# Nanobody mutations against a C2 domain-containing protein

The target was a C2 domain-containing protein from Chondrichthyes.

Target sequence: MSAPDHDWFPTHLRVTVIRARGLRPKGKNGLNKCYTVIQLGEEKFVTSVKEGTLNPEWKEQCSLQLPLVLDSSDKWVLHLVVKQSNAVTPDKFLGHVFSLCFLFDRWYSLISKPNKAVKNRGQLQLTFQFLRDNMTASSYELSKFCERGKVHHLAF

Starting nanobody, numbered sequentially along the chain: QVQLVESGGGLVQAGGSLRLSCAASGSNFYELEIGWYRQAPGKQRELVAAIFLFDDIDYADSVKGRFTISRDNAKNTVYLQMNSLKPGDTAVYYCNLVVLRGGRQRNYWGQGTQVTVSS

Predicted structure:
């Protein structure tokens, strides 16, 4: 099976949510029941819940469909939200990170909700892989994708 | 272009109710949060209620149990149902939309609608 000769762009982004560290305590006994929500456009993935920790380790991945066109639309943003799972009361926000421009494998600082005080909310470790039809593409240049944000054209 | 249009303010007696509406127009942005802030004369603008992504709702302590924020996604409209109003709720109420555009967080504000609660 081969990709179409004139369609060199990736179709999916594989996001691996490896772990978080230094999360603020929001659960019982100063420990959390943590999960991460990942959204790209209308594509959404939710990790399992990791209990009893402020430093959850998921090592979970998903494949999110990339938009064919990033024209004048700014709605195609990779967004990750770390939350505290609660049984009765609503789940609580622990922190989030977003951007079209941070598709590098590293630790990302979690930030507060809009219009809220800046707090140390810990960090989330992520890795990324571009896929073509859910297969690893041979090469991609992440900086080109981030630099153009609004252009569905990646230099590889 | 993002535009926010508020309605539903007015004069009401203490113990009464009002429902504020905010119709949001515009597209091509990633919405983080939508909600209501208020500002009384001589005071700082303060959060009243907001809906963050994934139905994560915050209320100011002073309005919990009395105010309810909700959203009609089909009409792209957010509502604030205000019950058991007190004179201390008198303020200009502003709709706020927070989005991501060009990789940056951006705030948009409506023109404000006056709510006056008489004793």
């Amino acid at each position: 099976m081969s990709a179409p000769d004139h369609d060199w762009f990736p179709t999916h982004l594989r996001v691996t949510v490896i772990r978080a560290r230094g999360l603020r305590p929001k659960g019982k006994n100063g420990l959390n029941k943590c999960y991460t929500v990942i959204q790209l456009g209308e594509e959404k993935f939710v990790t399992s819940v990791k209990e009893g920790t402020l430093n959850p380790e998921w090592k979970e991945q998903c494949s999110l469909q990339l938009p064919l066109v990033l024209d004048s639309s700014d709605k195609w943003v990779l967004h990750l939200v770390v939350k505290q799972s609660n049984a009765v009361t609503p789940d609580k926000f622990l922190g989030h990170v977003f951007s079209l421009c941070f598709l590098f494998d590293r630790w990302y600082s979690l930030i507060s909700k809009p219009n809220k005080a800046v707090k140390n909310r810990g960090q989330l470790q992520l890795t990324f892989q571009f896929l073509r039809d859910n297969m690893t593409a041979s090469s991609y240049e992440l900086s080109k994708f981030c630099e153009r944000g609004k252009v569905h054209h990646l230099a590889f | 272009q993002v535009q926010l249009v508020e309605s539903g303010g007015g004069l009401v007696q203490a113990g009464g109710s009002l429902r504020l509406s905010c119709a949001a127009s515009g597209s091509n942005f990633y919405e983080l949060e939508i909600g209501w802030y208020r500002q009384a004369p001589g005071k700082q603008r303060e959060l009243v209620a907001a809906i963050f992504l994934f139905d994560d709702i915050d209320y100011a302590d002073s309005v919990k149990g009395r105010f309810t924020i909700s959203r009609d996604n089909a009409k792209n409209t957010v509502y604030l149902q205000m019950n058991s109003l007190k004179p201390g709720d008198t303020a200009v109420y502003y709709c706020n939309l927070v989005v991501l555009r060009g990789g940056r967080q951006r705030n948009y504000w409506g023109q404000g609608t006056q709510v006056t609660v008489s004793s």

All structures and effects were computed rather than measured, with each effect obtained by comparing predicted interfaces.

## Leu53Thr

Binder Leu53, in CDR2, only grazed target His79. Its mutation to threonine was predicted to be beneficial, and this design became the incumbent. Thr53 packed against His79, suggesting that a shorter side chain fitted better there, although binder Tyr30 lost its hydrogen bond to target Gln39.

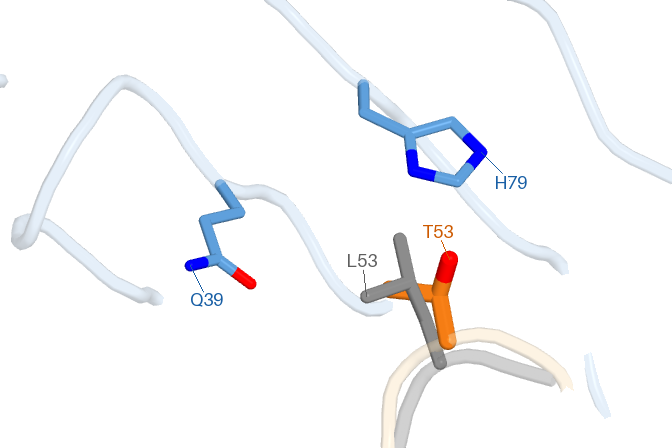
Leu53Thr near target Gln39 and His79, with the old side chain in gray, the new one in orange and target residues in blue. Each close-up shows one of several predicted models, with close polar atoms joined by dashes; the text counts only contacts that most of the models share.

## Asp58Gln

Binder Asp58, in CDR2, formed salt bridges with target Lys113 and Lys116. With glutamine there, the design was predicted to bind worse and was set aside. Gln58 made only a hydrogen bond to Lys116; a neutral amide probably could not replace a negative charge beside these lysines.

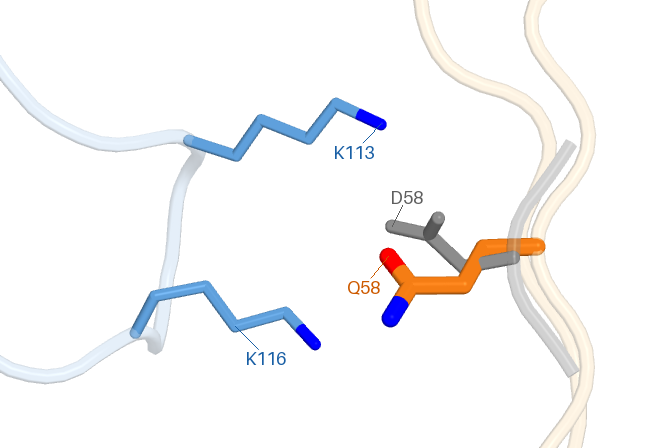
Asp58Gln near target Lys113 and Lys116.

## Phe54Val

The CDR2 residue Phe54 lay against target Val37, Gln39, Lys44 and Val81. Valine was predicted to be deleterious and was not kept. It reached only Val81, and was presumably too small to cover this stretch of the target's strands.

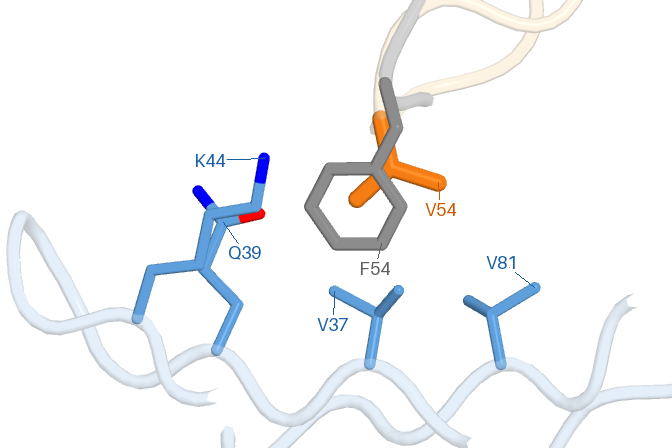
Phe54Val near target Val37, Gln39, Lys44 and Val81.

## Phe52Leu

Binder Phe52, also in CDR2, contacted target Val81, Phe93, His96, Lys113 and Pro114. By the model, the leucine design was far less likely to bind, so the incumbent stood. The nanobody adopted a different pose, with Leu52 against target Trp107 and Gln123. The aromatic ring therefore seemed to anchor the original pose in a way that hydrophobicity alone could not.

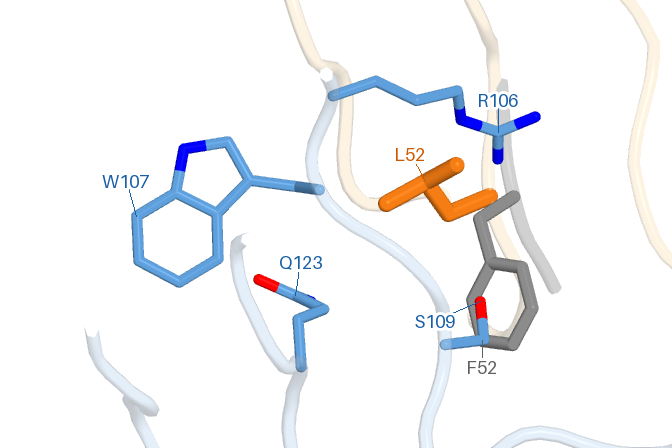
Phe52Leu near target Arg106, Trp107, Ser109 and Gln123, with the old binder superposed on the new pose.

## Leu100Ala

In CDR3, Leu100 rested on target Val77 and Phe98. Shortening it to alanine was predicted to be neutral, and the incumbent was retained. Ala100 still touched both residues, so the extra bulk appeared dispensable. Nearby, binder Arg101 gained a salt bridge to target Asp74, while binder Gly102 lost its backbone hydrogen bond to the same residue.

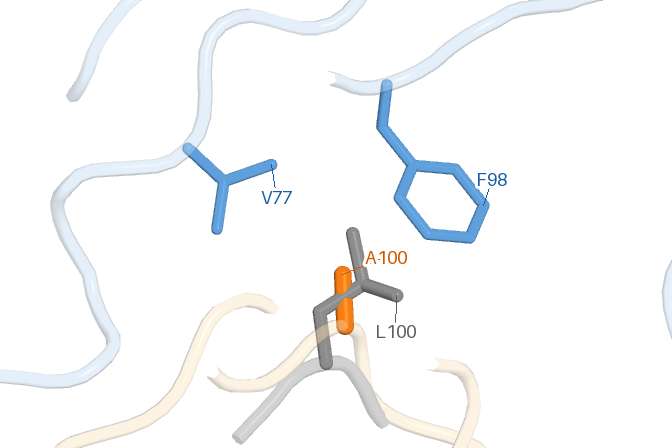
Leu100Ala near target Val77 and Phe98.

## Gly102Gln

The backbone of Gly102, in CDR3, hydrogen-bonded to target Asp74. Glutamine left predicted binding about the same and was not adopted. The bond persisted, as might be expected of a contact that needs no side chain.

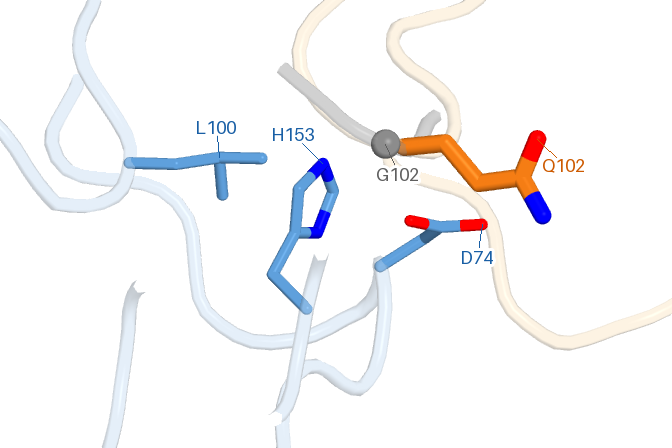
Gly102Gln near target Asp74, Leu100 and His153.

## Tyr30Asn

Binder Tyr30, in CDR1, packed against target Val77 and His79 and hydrogen-bonded to His79. The asparagine design was less likely to bind, by the model, and was dropped. Asn30 bonded instead to the backbone of target Lys75, which apparently did not make up for the lost ring contacts.

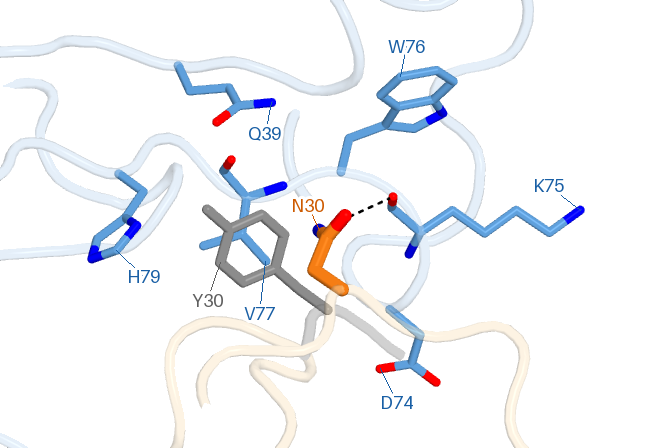
Tyr30Asn near target Gln39, Asp74, Lys75, Trp76, Val77 and His79.

## Thr53Leu + Gly103Ala + Asn107Asp

Binder Thr53 packed against target His79; in CDR3, Gly103 had no stable contact and Asn107 hydrogen-bonded to target Asn115. Together, the mutations were predicted to be deleterious, and none was kept. Leu53 again only brushed His79, Ala103 lightly touched target Ser99, and Asp107 made no lasting contact. Reversing the earlier gain at position 53 and losing the Asn115 bond were both plausible causes, but they could not be separated.

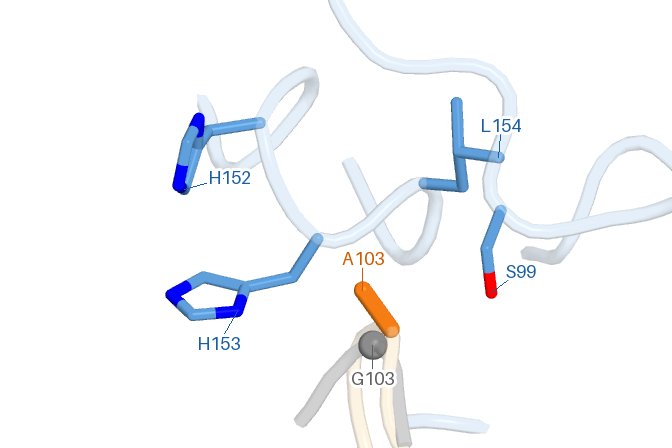
Gly103Ala near target Ser99, His152, His153 and Leu154.

## Leu32Gln

The CDR1 residue Leu32 sat against target His96 and Pro114. Glutamine was predicted to be strongly deleterious, leaving the incumbent in place. The model could not position this design with confidence, so its contacts were unknown. Burying a polar amide against these rings may have been costly.

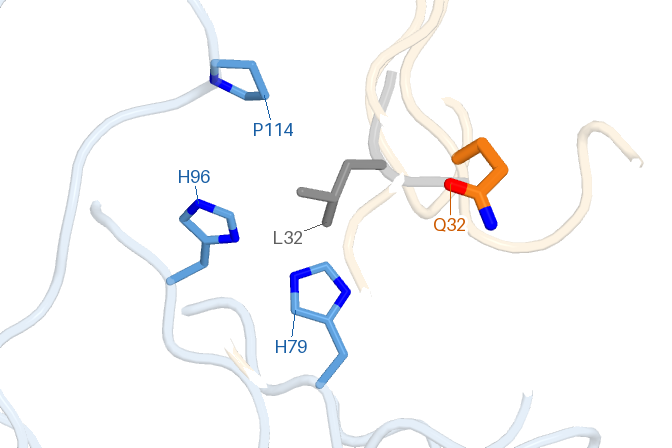
Leu32Gln near target His79, His96 and Pro114, with the variant superposed on the earlier pose.

## Glu33Gln

Binder Glu33, in CDR1, touched target Pro114 and formed no salt bridge. The glutamine design was predicted to bind better and became the incumbent. Gln33 packed against both Pro114 and Asn115, perhaps because a neutral amide was easier to bury than an unpaired charge. Binder Leu47 and Asp58 also gained contacts with target Asn115, while binder Tyr37 lost its own and Asp58 gave up its salt bridge to target Lys116.

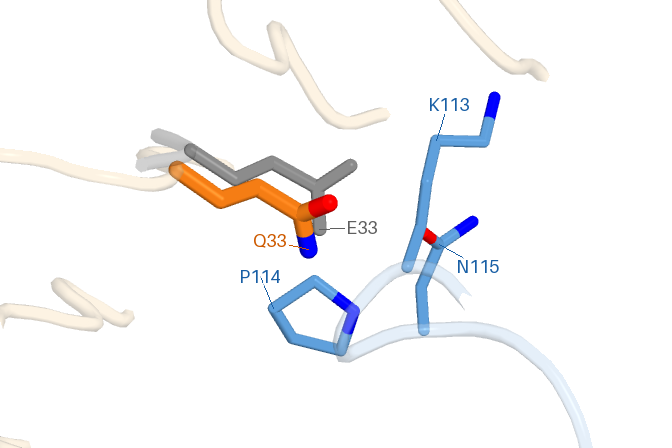
Glu33Gln near target Lys113, Pro114 and Asn115.

## Tyr30Glu

In the new incumbent, Tyr30 lay against target Lys75, Val77 and His79, still hydrogen-bonded to His79. Glutamate made the design much less likely to bind, by the model, and was discarded. Glu30 scarcely reached Val77 and His79. It probably paid both for losing the ring and for bringing a charge to a partly nonpolar surface near target Asp74.

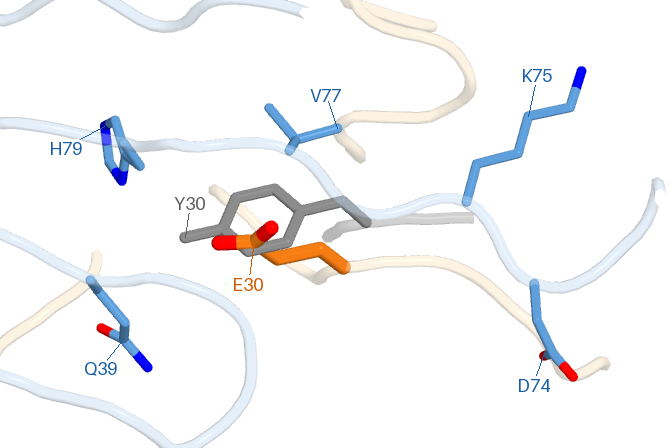
Tyr30Glu near target Gln39, Asp74, Lys75, Val77 and His79.

## Phe54Tyr + Asp56Gln + Gln105Lys

Binder Phe54 covered target Val37, Gln39, Lys44 and Val81. Asp56, in CDR2, formed salt bridges with target Lys83 and Lys113, and Gln105, in CDR3, grazed target Phe98 and Pro114. The combination was predicted to bind far worse and was not carried forward. No reliable pose emerged. Removing an acid and adding a lysine may have been unfavorable against a lysine-rich surface, or the tyrosine hydroxyl may not have fitted; no mutation was tested alone.

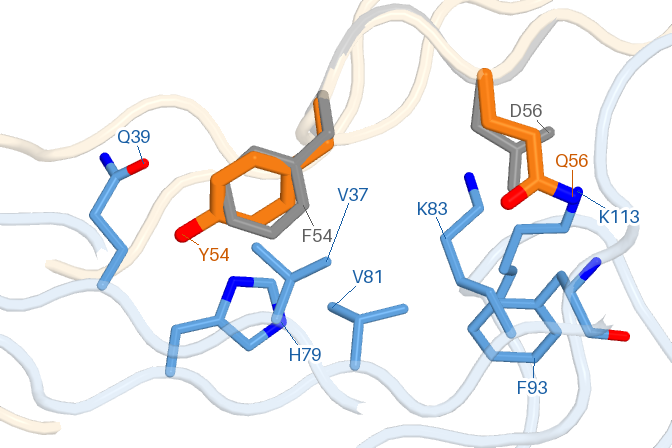
Phe54Tyr and Asp56Gln near target Val37, Gln39, His79, Val81, Lys83, Phe93 and Lys113, with the variant superposed on the earlier pose.

## Phe54Ser

Here Phe54, which spanned target Val37, Gln39, Lys44 and Val81, became serine. The predicted effect was deleterious, and the incumbent remained. Ser54 had no stable target contact, and binder Phe52 and Thr53 both lost their packing with target His79. As with valine, a small side chain seemed unable to substitute for the ring.

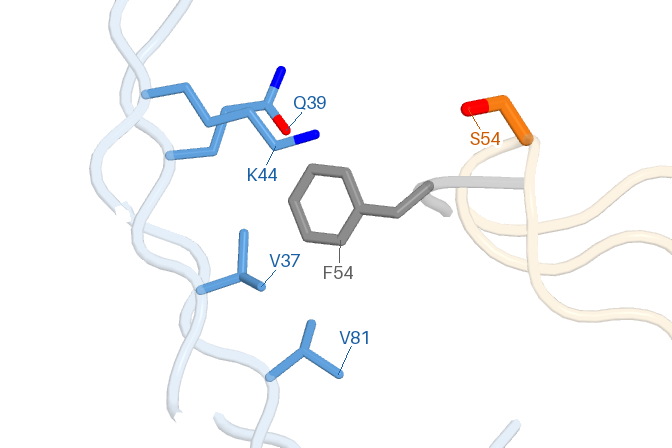
Phe54Ser near target Val37, Gln39, Lys44 and Val81.

## Tyr30Leu

Leucine replaced binder Tyr30, which contacted target Lys75, Val77 and His79. This design was predicted to bind worse and was not retained. Leu30 touched only Val77. Taken with the asparagine and glutamate results, this suggested that tyrosine served by both packing against His79 and hydrogen-bonding to it.

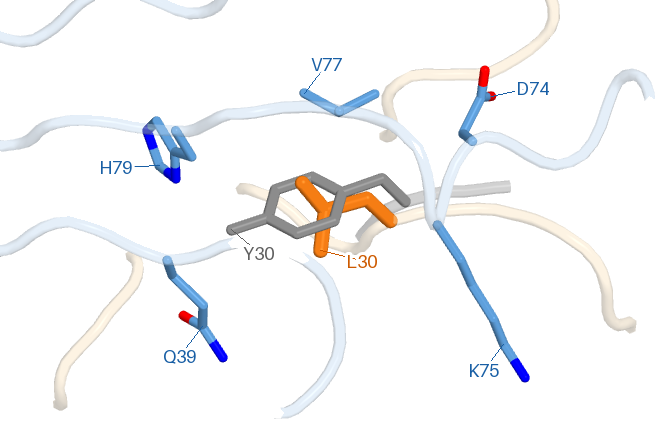
Tyr30Leu near target Gln39, Asp74, Lys75, Val77 and His79.

## Leu32Ile + Val98Phe + Leu100Ala

Binder Leu32 touched target His96 and Pro114; in CDR3, Val98 touched target Pro114, and Leu100 touched target Val77 and Phe98. By the model, the triple mutant was more likely to bind, and it became the incumbent. Ile32 packed against target His79, Phe98 and Pro114, the binder's new Phe98 met target Phe98 and Pro114, and Ala100 kept only target Val77. Binder Tyr37 and Asn96 regained hydrogen bonds to target Asn115, although Gln33 and Leu47 lost contact with it.

Better nonpolar packing around target Phe98 was a likely reason. Leu100Ala alone had been neutral in an earlier incumbent, which pointed toward the other mutations, but neither was isolated.

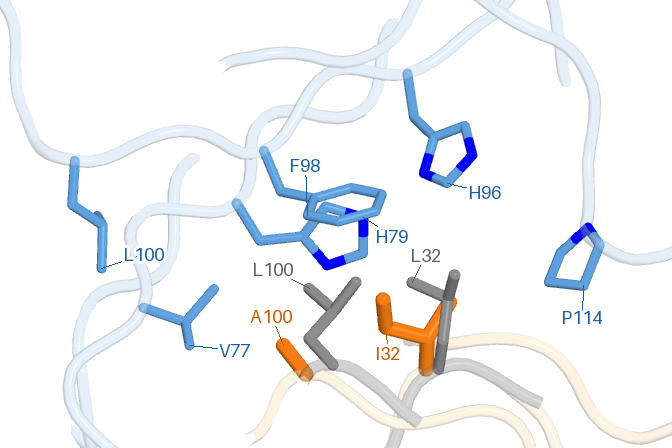
Leu32Ile and Leu100Ala near target Val77, His79, His96, Phe98, Leu100 and Pro114.

## Final design

The best design carried Leu32Ile + Glu33Gln + Leu53Thr + Val98Phe + Leu100Ala. It was predicted to bind far better than the starting nanobody, and its interface was modelled with confidence.

Final sequence: QVQLVESGGGLVQAGGSLRLSCAASGSNFYEIQIGWYRQAPGKQRELVAAIFTFDDIDYADSVKGRFTISRDNAKNTVYLQMNSLKPGDTAVYYCNLFVARGGRQRNYWGQGTQVTVSS

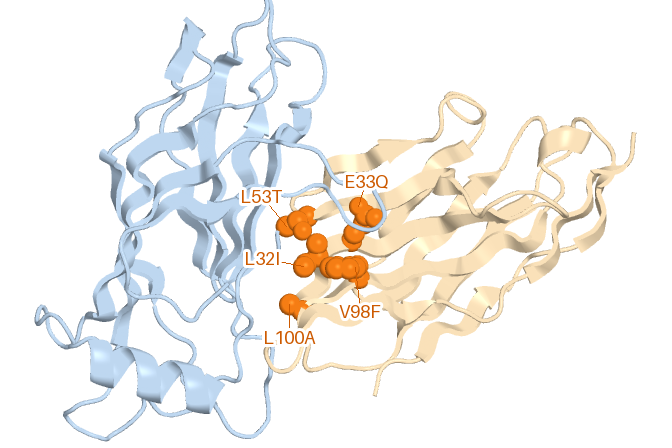
The final complex, with the target in pale blue, the binder in pale orange and side chains that differ from the start as orange spheres.

## What the predictions favored

The predictions favored aromatic binder residues on the target's strands: Phe52 against Val81, Phe93 and His96; Phe54 across Val37, Gln39, Lys44 and Val81; and Tyr30 against His79 and the loop residue Val77. Every smaller replacement weakened predicted binding, even when hydrophobic.

Around target Phe98 and Pro114, the model preferred nonpolar side chains, with binder Ile32 and Phe98 supported only as part of a combination. Compact threonine suited binder position 53, and neutral glutamine suited position 33. Binder positions 100 and 102 tolerated the changes tried.

Negative charge was favored where it had a partner: binder Asp58 with target Lys113 and, on less direct evidence, binder Asp56 with target Lys83 and Lys113. Binder Tyr37, Asn96 and Asn107 supplied hydrogen bonds to target Asn115. The predictions argued against shrinking the aromatic anchors, neutralizing the paired aspartates, or placing glutamine at binder position 32 or an acid at position 30.